# Editing a minibinder against a Pseudoteredinibacter excisionase family protein

The target was an excisionase family DNA binding protein from Pseudoteredinibacter, or possibly one domain of it.

Target sequence: MDNNFRTPVQLSVLPPVMGQEQFATYCGTTKDTVRGWVQTGTLPSVKIGRQRLVNLSLLQDELKAGKEFFESGHYTDS

Starting 80-residue minibinder: MSRLNRAILRQFSRRQLRALFRSNPLRVAQIGDQLFVFAGGFAFPVSSPRRRRRFRRMWRRVRRRGEDPAEAVLEFLLRD

The target's site combined an N-terminal loop around V9 and L11, a largely hydrophobic helical surface including Y26, C27, W37 and L63, and a loop carrying E68 to F70. All structures and binding outcomes here were computed, and none came from an assay. Each trial edited the working design, meaning the best binder so far.

## Trial 1: R3W, F38Y and G40L

Binder F38, on strand 2, lay against target Y26 and L63. In the binder's loops, G40 hydrogen-bonded through its backbone to target Q10, while R3 had no lasting partner. The bottom line on these edits was much poorer predicted binding. The variant could not be placed reliably, leaving the cause open.

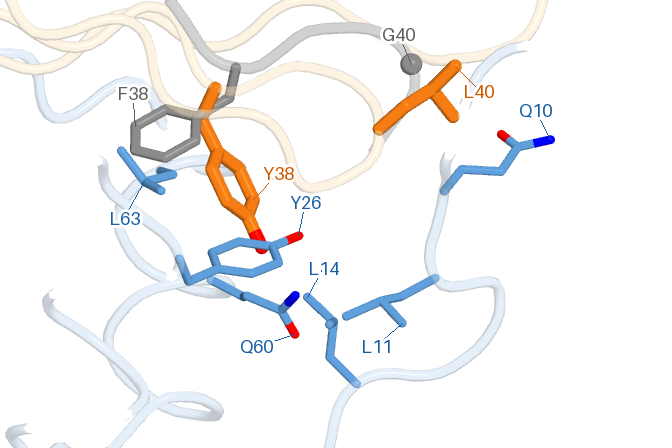
F38Y and G40L near target Q10, Y26 and L63, with old side chains gray, new ones orange and target residues blue. Throughout, dashed lines are the polar contacts of just the one model drawn; the text counts only contacts that most of the models share.

## Trial 2: R3W and A43M

R3W returned alongside an edit to A43, which touched target Y26 and C27 from strand 3. With both in place, the binder was predicted to underperform the working design. W3 found no steady partner, and M43 kept only target C27. Methionine may have been too long here, although its effect was not isolated.

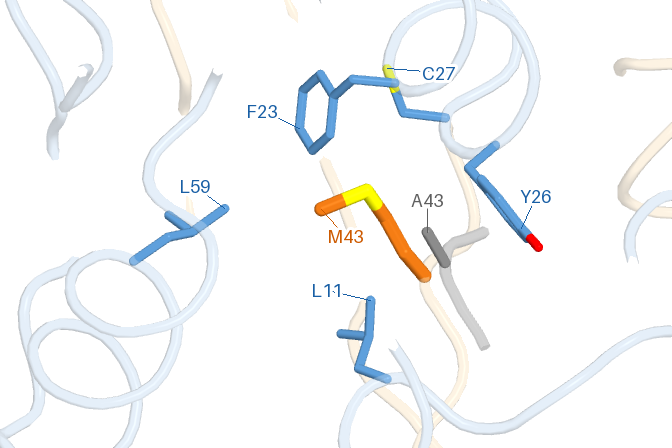
A43M beside target F23, Y26 and C27.

## Trial 3: L4A, A7W and F38H

The binder's loop residue L4 touched target P8, A7 on helix 1 met target F5, and F38 bridged target Y26 and L63. The variant was computed to bind far less strongly than the working design. No dependable arrangement emerged to show which edit mattered.

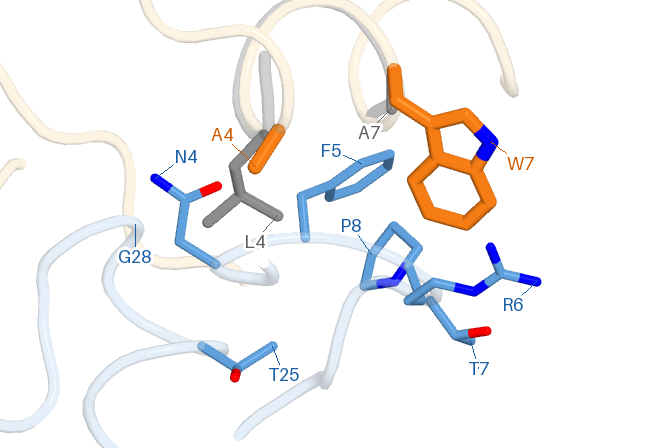
L4A and A7W, overlaid on the earlier design's pose, near target F5 and P8.

## Trial 4: Q11G and F38I

Q11 on helix 1 only grazed target P8, while F38 rested on target Y26 and L63. After these edits, the binder was expected to bind much more loosely. It shifted, with I38 keeping only target L63 and G11 making no steady contact. Binder A29 lost target F70, and F36 lost target W37. Isoleucine may have replaced the flat ring poorly, or glycine may have loosened the helix.

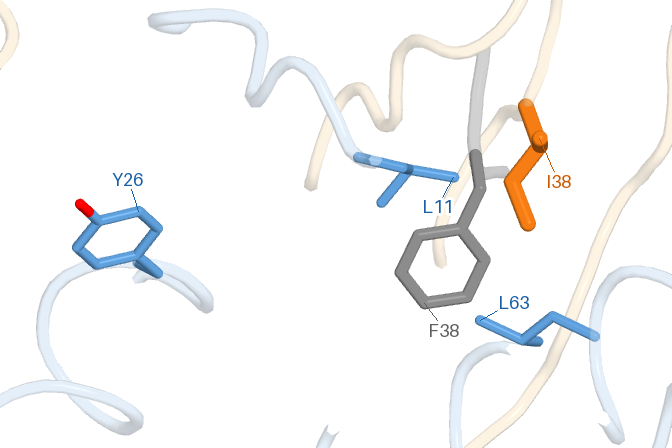
F38I with target L11, Y26 and L63.

## Trial 5: A29H, F38Y and R63S

Besides F38, this trial changed A29, which met target F70 from strand 1, and binder R63, which formed a salt bridge from helix 3 to target E68. The prediction came down to much poorer binding. The complex was uncertain, though serine could not have preserved the charge pairing.

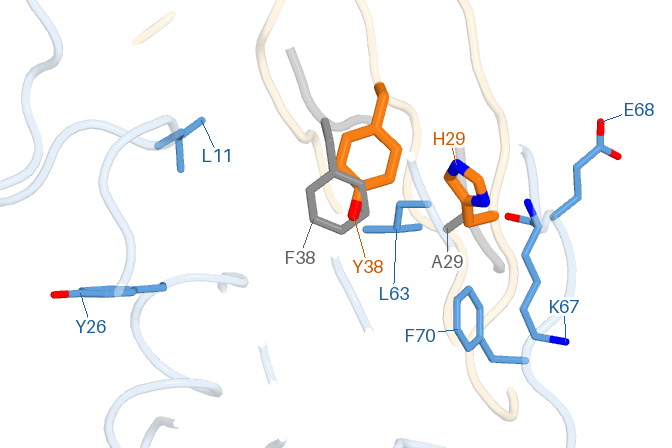
A29H and F38Y near target Y26, L63, E68 and F70.

## Trial 6: F38M, G40S and P45I

P45 on strand 3 brushed target C27, F38 contacted target Y26 and L63, and G40 bonded to target Q10. With all three replaced, the modelled binder fell far short of the working design. It had no convincing placement, so contacts could not explain the loss.

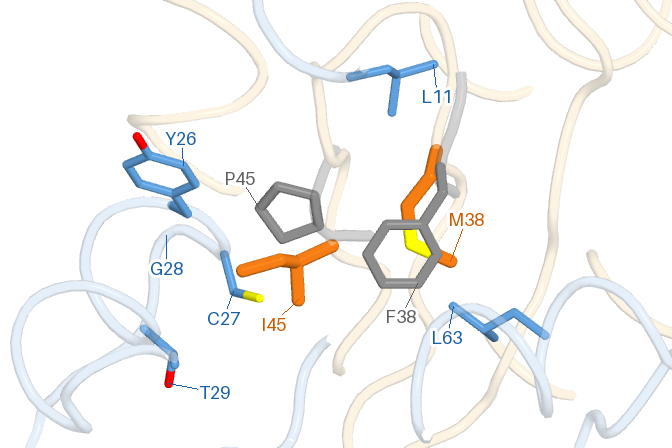
F38M and P45I near target Y26, C27 and L63.

## Trial 7: Q34L, F38V and F42I

On strand 2, Q34 leaned on target W37, and F38 on target Y26 and L63. F42 on strand 3 covered target P8, V9 and Q10. Predicted binding was far weaker than the working design's, with no trustworthy geometry. Exchanging two aromatic rings for smaller branched side chains may have removed useful packing surface.

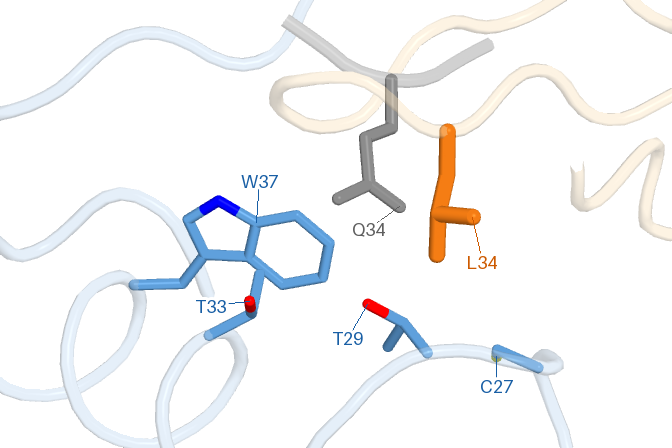
Q34L near target T29, T33 and W37.

## Trial 8: I31V and F38Q

I31 on strand 1 nestled among target W37, L43 and F70, while F38 met target Y26 and L63. After the edits, much looser binding was predicted, and the binder's position was unresolved. Every F38 replacement so far had accompanied a large loss, suggesting that phenylalanine suited this hydrophobic patch, but none had been tested alone.

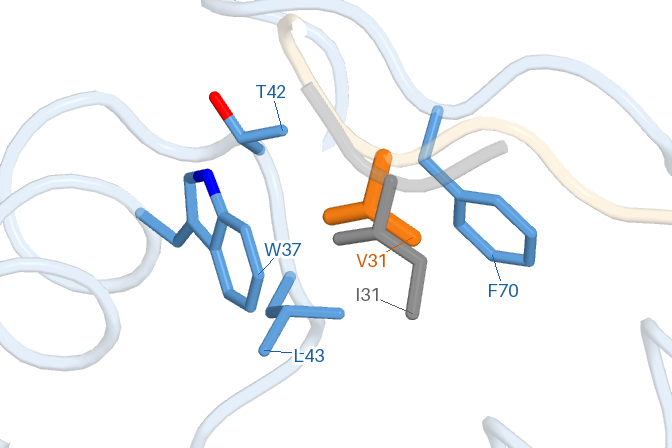
I31V among target W37, L43 and F70.

## Trial 9: Q11E and R14K

Binder Q11 skimmed target P8, and R14 on helix 2 had no stable contact. The bottom line on this pair was improved predicted binding, and both edits entered the working design.

E11 lightly touched target F5 and R6, while K14 stayed unengaged. Binder A29 gained target E68, but I8, F38 and G40 lost their respective contacts with target P8, Y26 and Q10. A negative charge near target R6 may have helped, though the contacts offered no clear explanation.

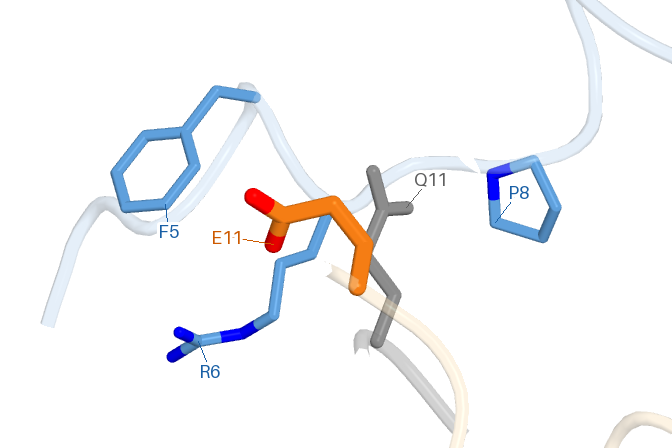
Q11E near target F5, R6 and P8.

## Trial 10: E11R, F36I and G40V

F36 on strand 2 sat against target C27 and W37. E11 grazed target F5 and R6, and G40 grazed target L11 and S12. With these edits in place, the binder was predicted to trail the working design badly. No reliable complex was available to separate the effects of charge reversal, ring loss and a bulkier loop.

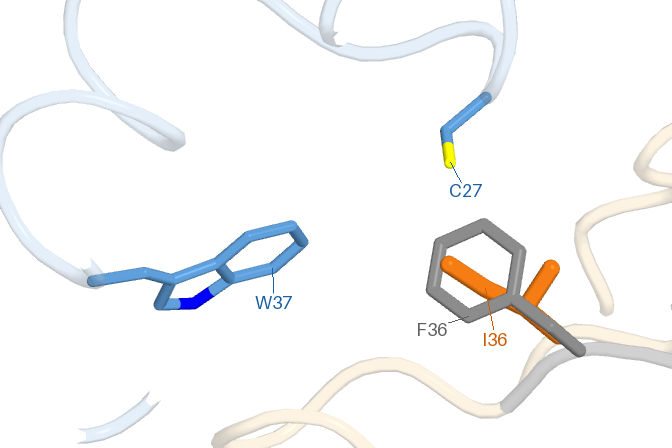
F36I beside target C27 and W37.

## Trial 11: Q16E, F42W and A43P

Q16 on helix 2 had no regular partner. On strand 3, F42 now touched target L11, and A43 met target Y26 and C27. The variant was computed to bind more strongly than the working design and replaced it.

The binder shifted. W42 lay against target S12, L14 and Y26 and hydrogen-bonded to the S12 backbone, while P43 kept alanine's partners. E16 reached target V9 and L11, A7 and I8 gained target Y26, and L20 gained target L11. Tryptophan's larger ring and its NH donor, which phenylalanine lacks, plausibly helped, but the gain belonged to the three edits together.

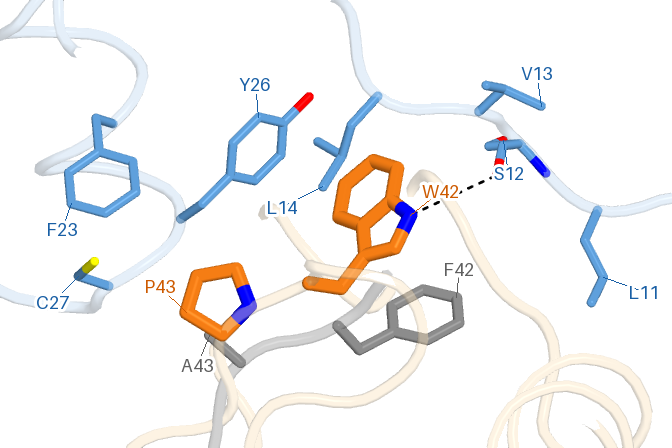
F42W and A43P with target S12, L14, Y26 and C27.

## Trial 12: A7F and A29F

Binder A7 now sat against target T25 and Y26, and A29 against target E68 and F70. After both were enlarged, the binder was expected to hold far more loosely. It found no clear placement, perhaps because one or both spaces were too tight for a ring.

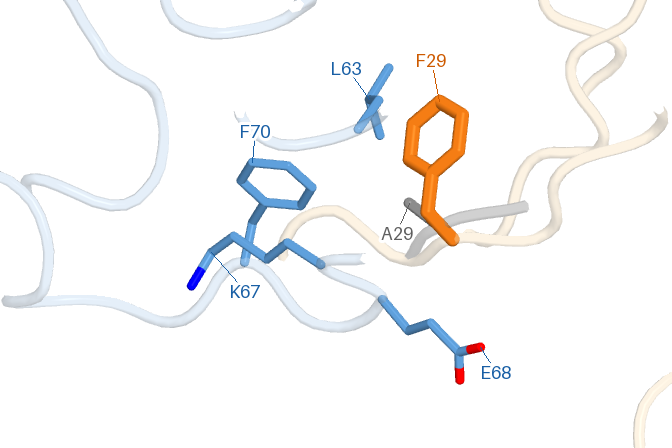
A29F near target L63, E68 and F70.

## Trial 13: L20Y and G32D

L20 on helix 2 touched target L11, and loop residue G32 shared a backbone hydrogen bond with target F70. The verdict was poorer predicted binding. Both contacts survived, Y20 bonded to the target L11 backbone, and D32 reached target W37. However, the binder moved, taking A7 and I8 off target Y26 and E16 off target L11. Those losses may have outweighed the local gains.

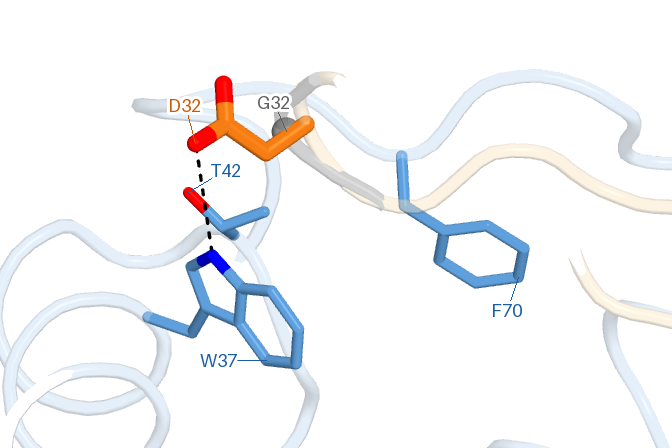
G32D near target W37, T42 and F70.

## Trial 14: E16W and F36Y

Binder E16 contacted target V9 and L11, and F36 contacted target C27 and W37. With the edits in place, the modelled binder greatly underperformed the working design. W16 kept the same partners, while Y36 hydrogen-bonded to the target C27 backbone but lost W37. A7 and I8 also left target Y26. Accommodating the hydroxyl or the bulky tryptophan may have disturbed the packing.

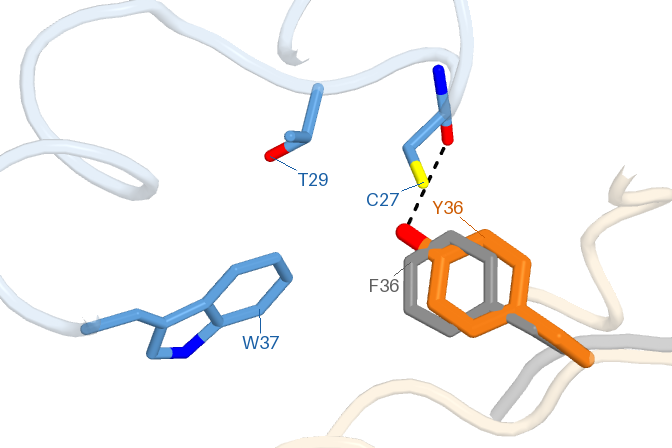
F36Y with target C27, T29 and W37.

## Trial 15: A7Q, E11D and I31M

Binder A7 touched target T25 and Y26, E11 now lay against and hydrogen-bonded to target Y26, and I31 met target W37, L43 and F70. The variant's computed binding was far weaker than the working design's. Q7 and M31 retained their partners. D11 kept the bond and added one to target R6, but lost the Y26 packing. These modest changes did not readily explain so large a drop.

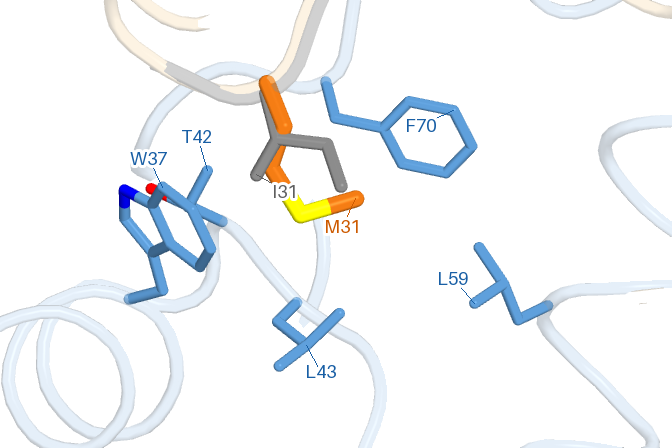
I31M among target W37, L43, L59 and F70.

## Trial 16: G40A and L77F

Loop residue G40 lay at the fringe of target L14 and Q60, and L77 on helix 4 had no persistent target contact. After these edits, the binder was predicted to bind tighter, and both were carried forward. The contacts were essentially unchanged and gave no explanation. Alanine may have stiffened the loop, or phenylalanine improved the binder's internal packing.

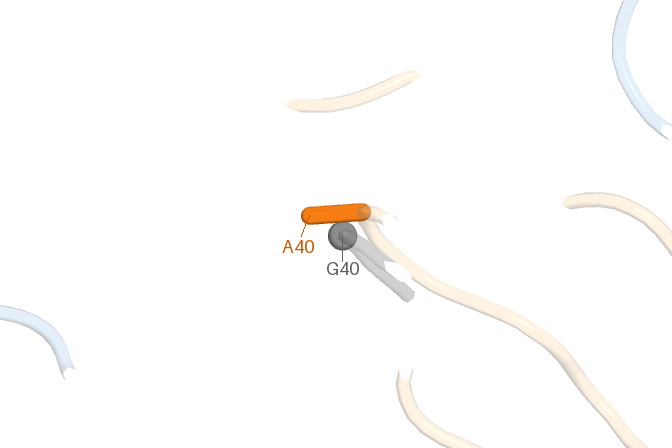
G40A, with no target residue close enough to draw.

## Trial 17: R15A and A29H

R15 on helix 2 rested on target V9, and A29 on target E68 and F70. The bottom line was much poorer predicted binding, without a credible bound arrangement. As in trials 5 and 12, a larger residue at binder position 29 may have crowded the target, although other edits always accompanied it.

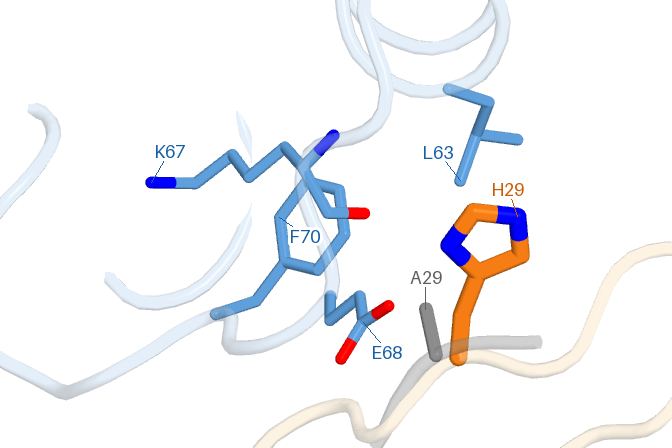
A29H near target K67, E68 and F70.

## Trial 18: R10V and R27T

R10 on helix 1 brushed target T25, and R27 on strand 1 lay along target L63. With both replaced, the binder was predicted to roughly match the working design, which was retained. V10 had no steady contact and T27 scarcely reached target L63, suggesting that neither arginine was essential.

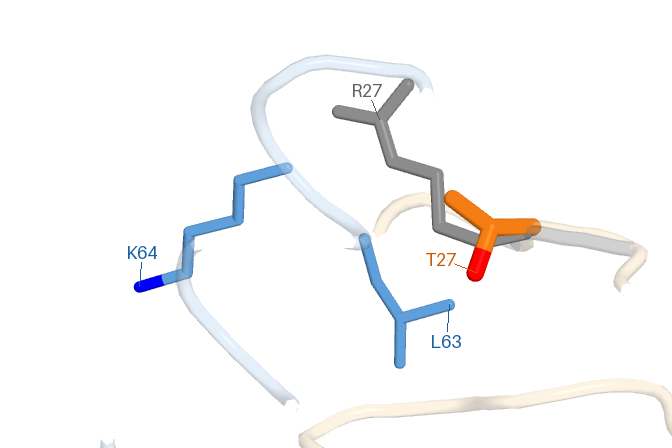
R27T beside target L63 and K64.

## The final design and what the target wanted

The best design came from trial 16 and carried Q11E, R14K, Q16E, G40A, F42W, A43P and L77F. Its predicted binding was far better than the starting design's, and its interface was modelled with confidence.

Final sequence: MSRLNRAILREFSKRELRALFRSNPLRVAQIGDQLFVFAAGWPFPVSSPRRRRRFRRMWRRVRRRGEDPAEAVLEFFLRD

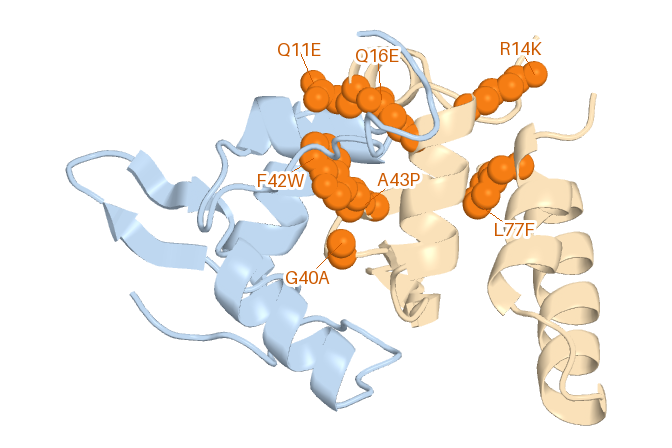
The final complex, with the target pale blue, the binder pale orange and side chains changed from the start as orange spheres.

The predictions favored a binder that paired its backbone with target E68 and F70 through Q30 and G32, beside a small A29. Hydrophobic side chains covered the neighbouring surface: branched I31 against target W37, L43 and F70, aromatic F36 against target C27 and W37, and F38 against target L63. Binder R63 supplied a positive charge for target E68.

Around target Y26, the favored combination was a small A7, a hydrogen-bonding E11, a broad W42 that also bonded to target S12, and a compact P43. Binder R15, E16, A19 and L20 together covered target V9 and L11.

The predictions argued against replacing binder I31, F36 or F38, enlarging A7 or A29, or going beyond alanine at position 40. Because edits always came in groups, these remained inferences. Added hydrogen bonds did not rescue variants that also lost established packing.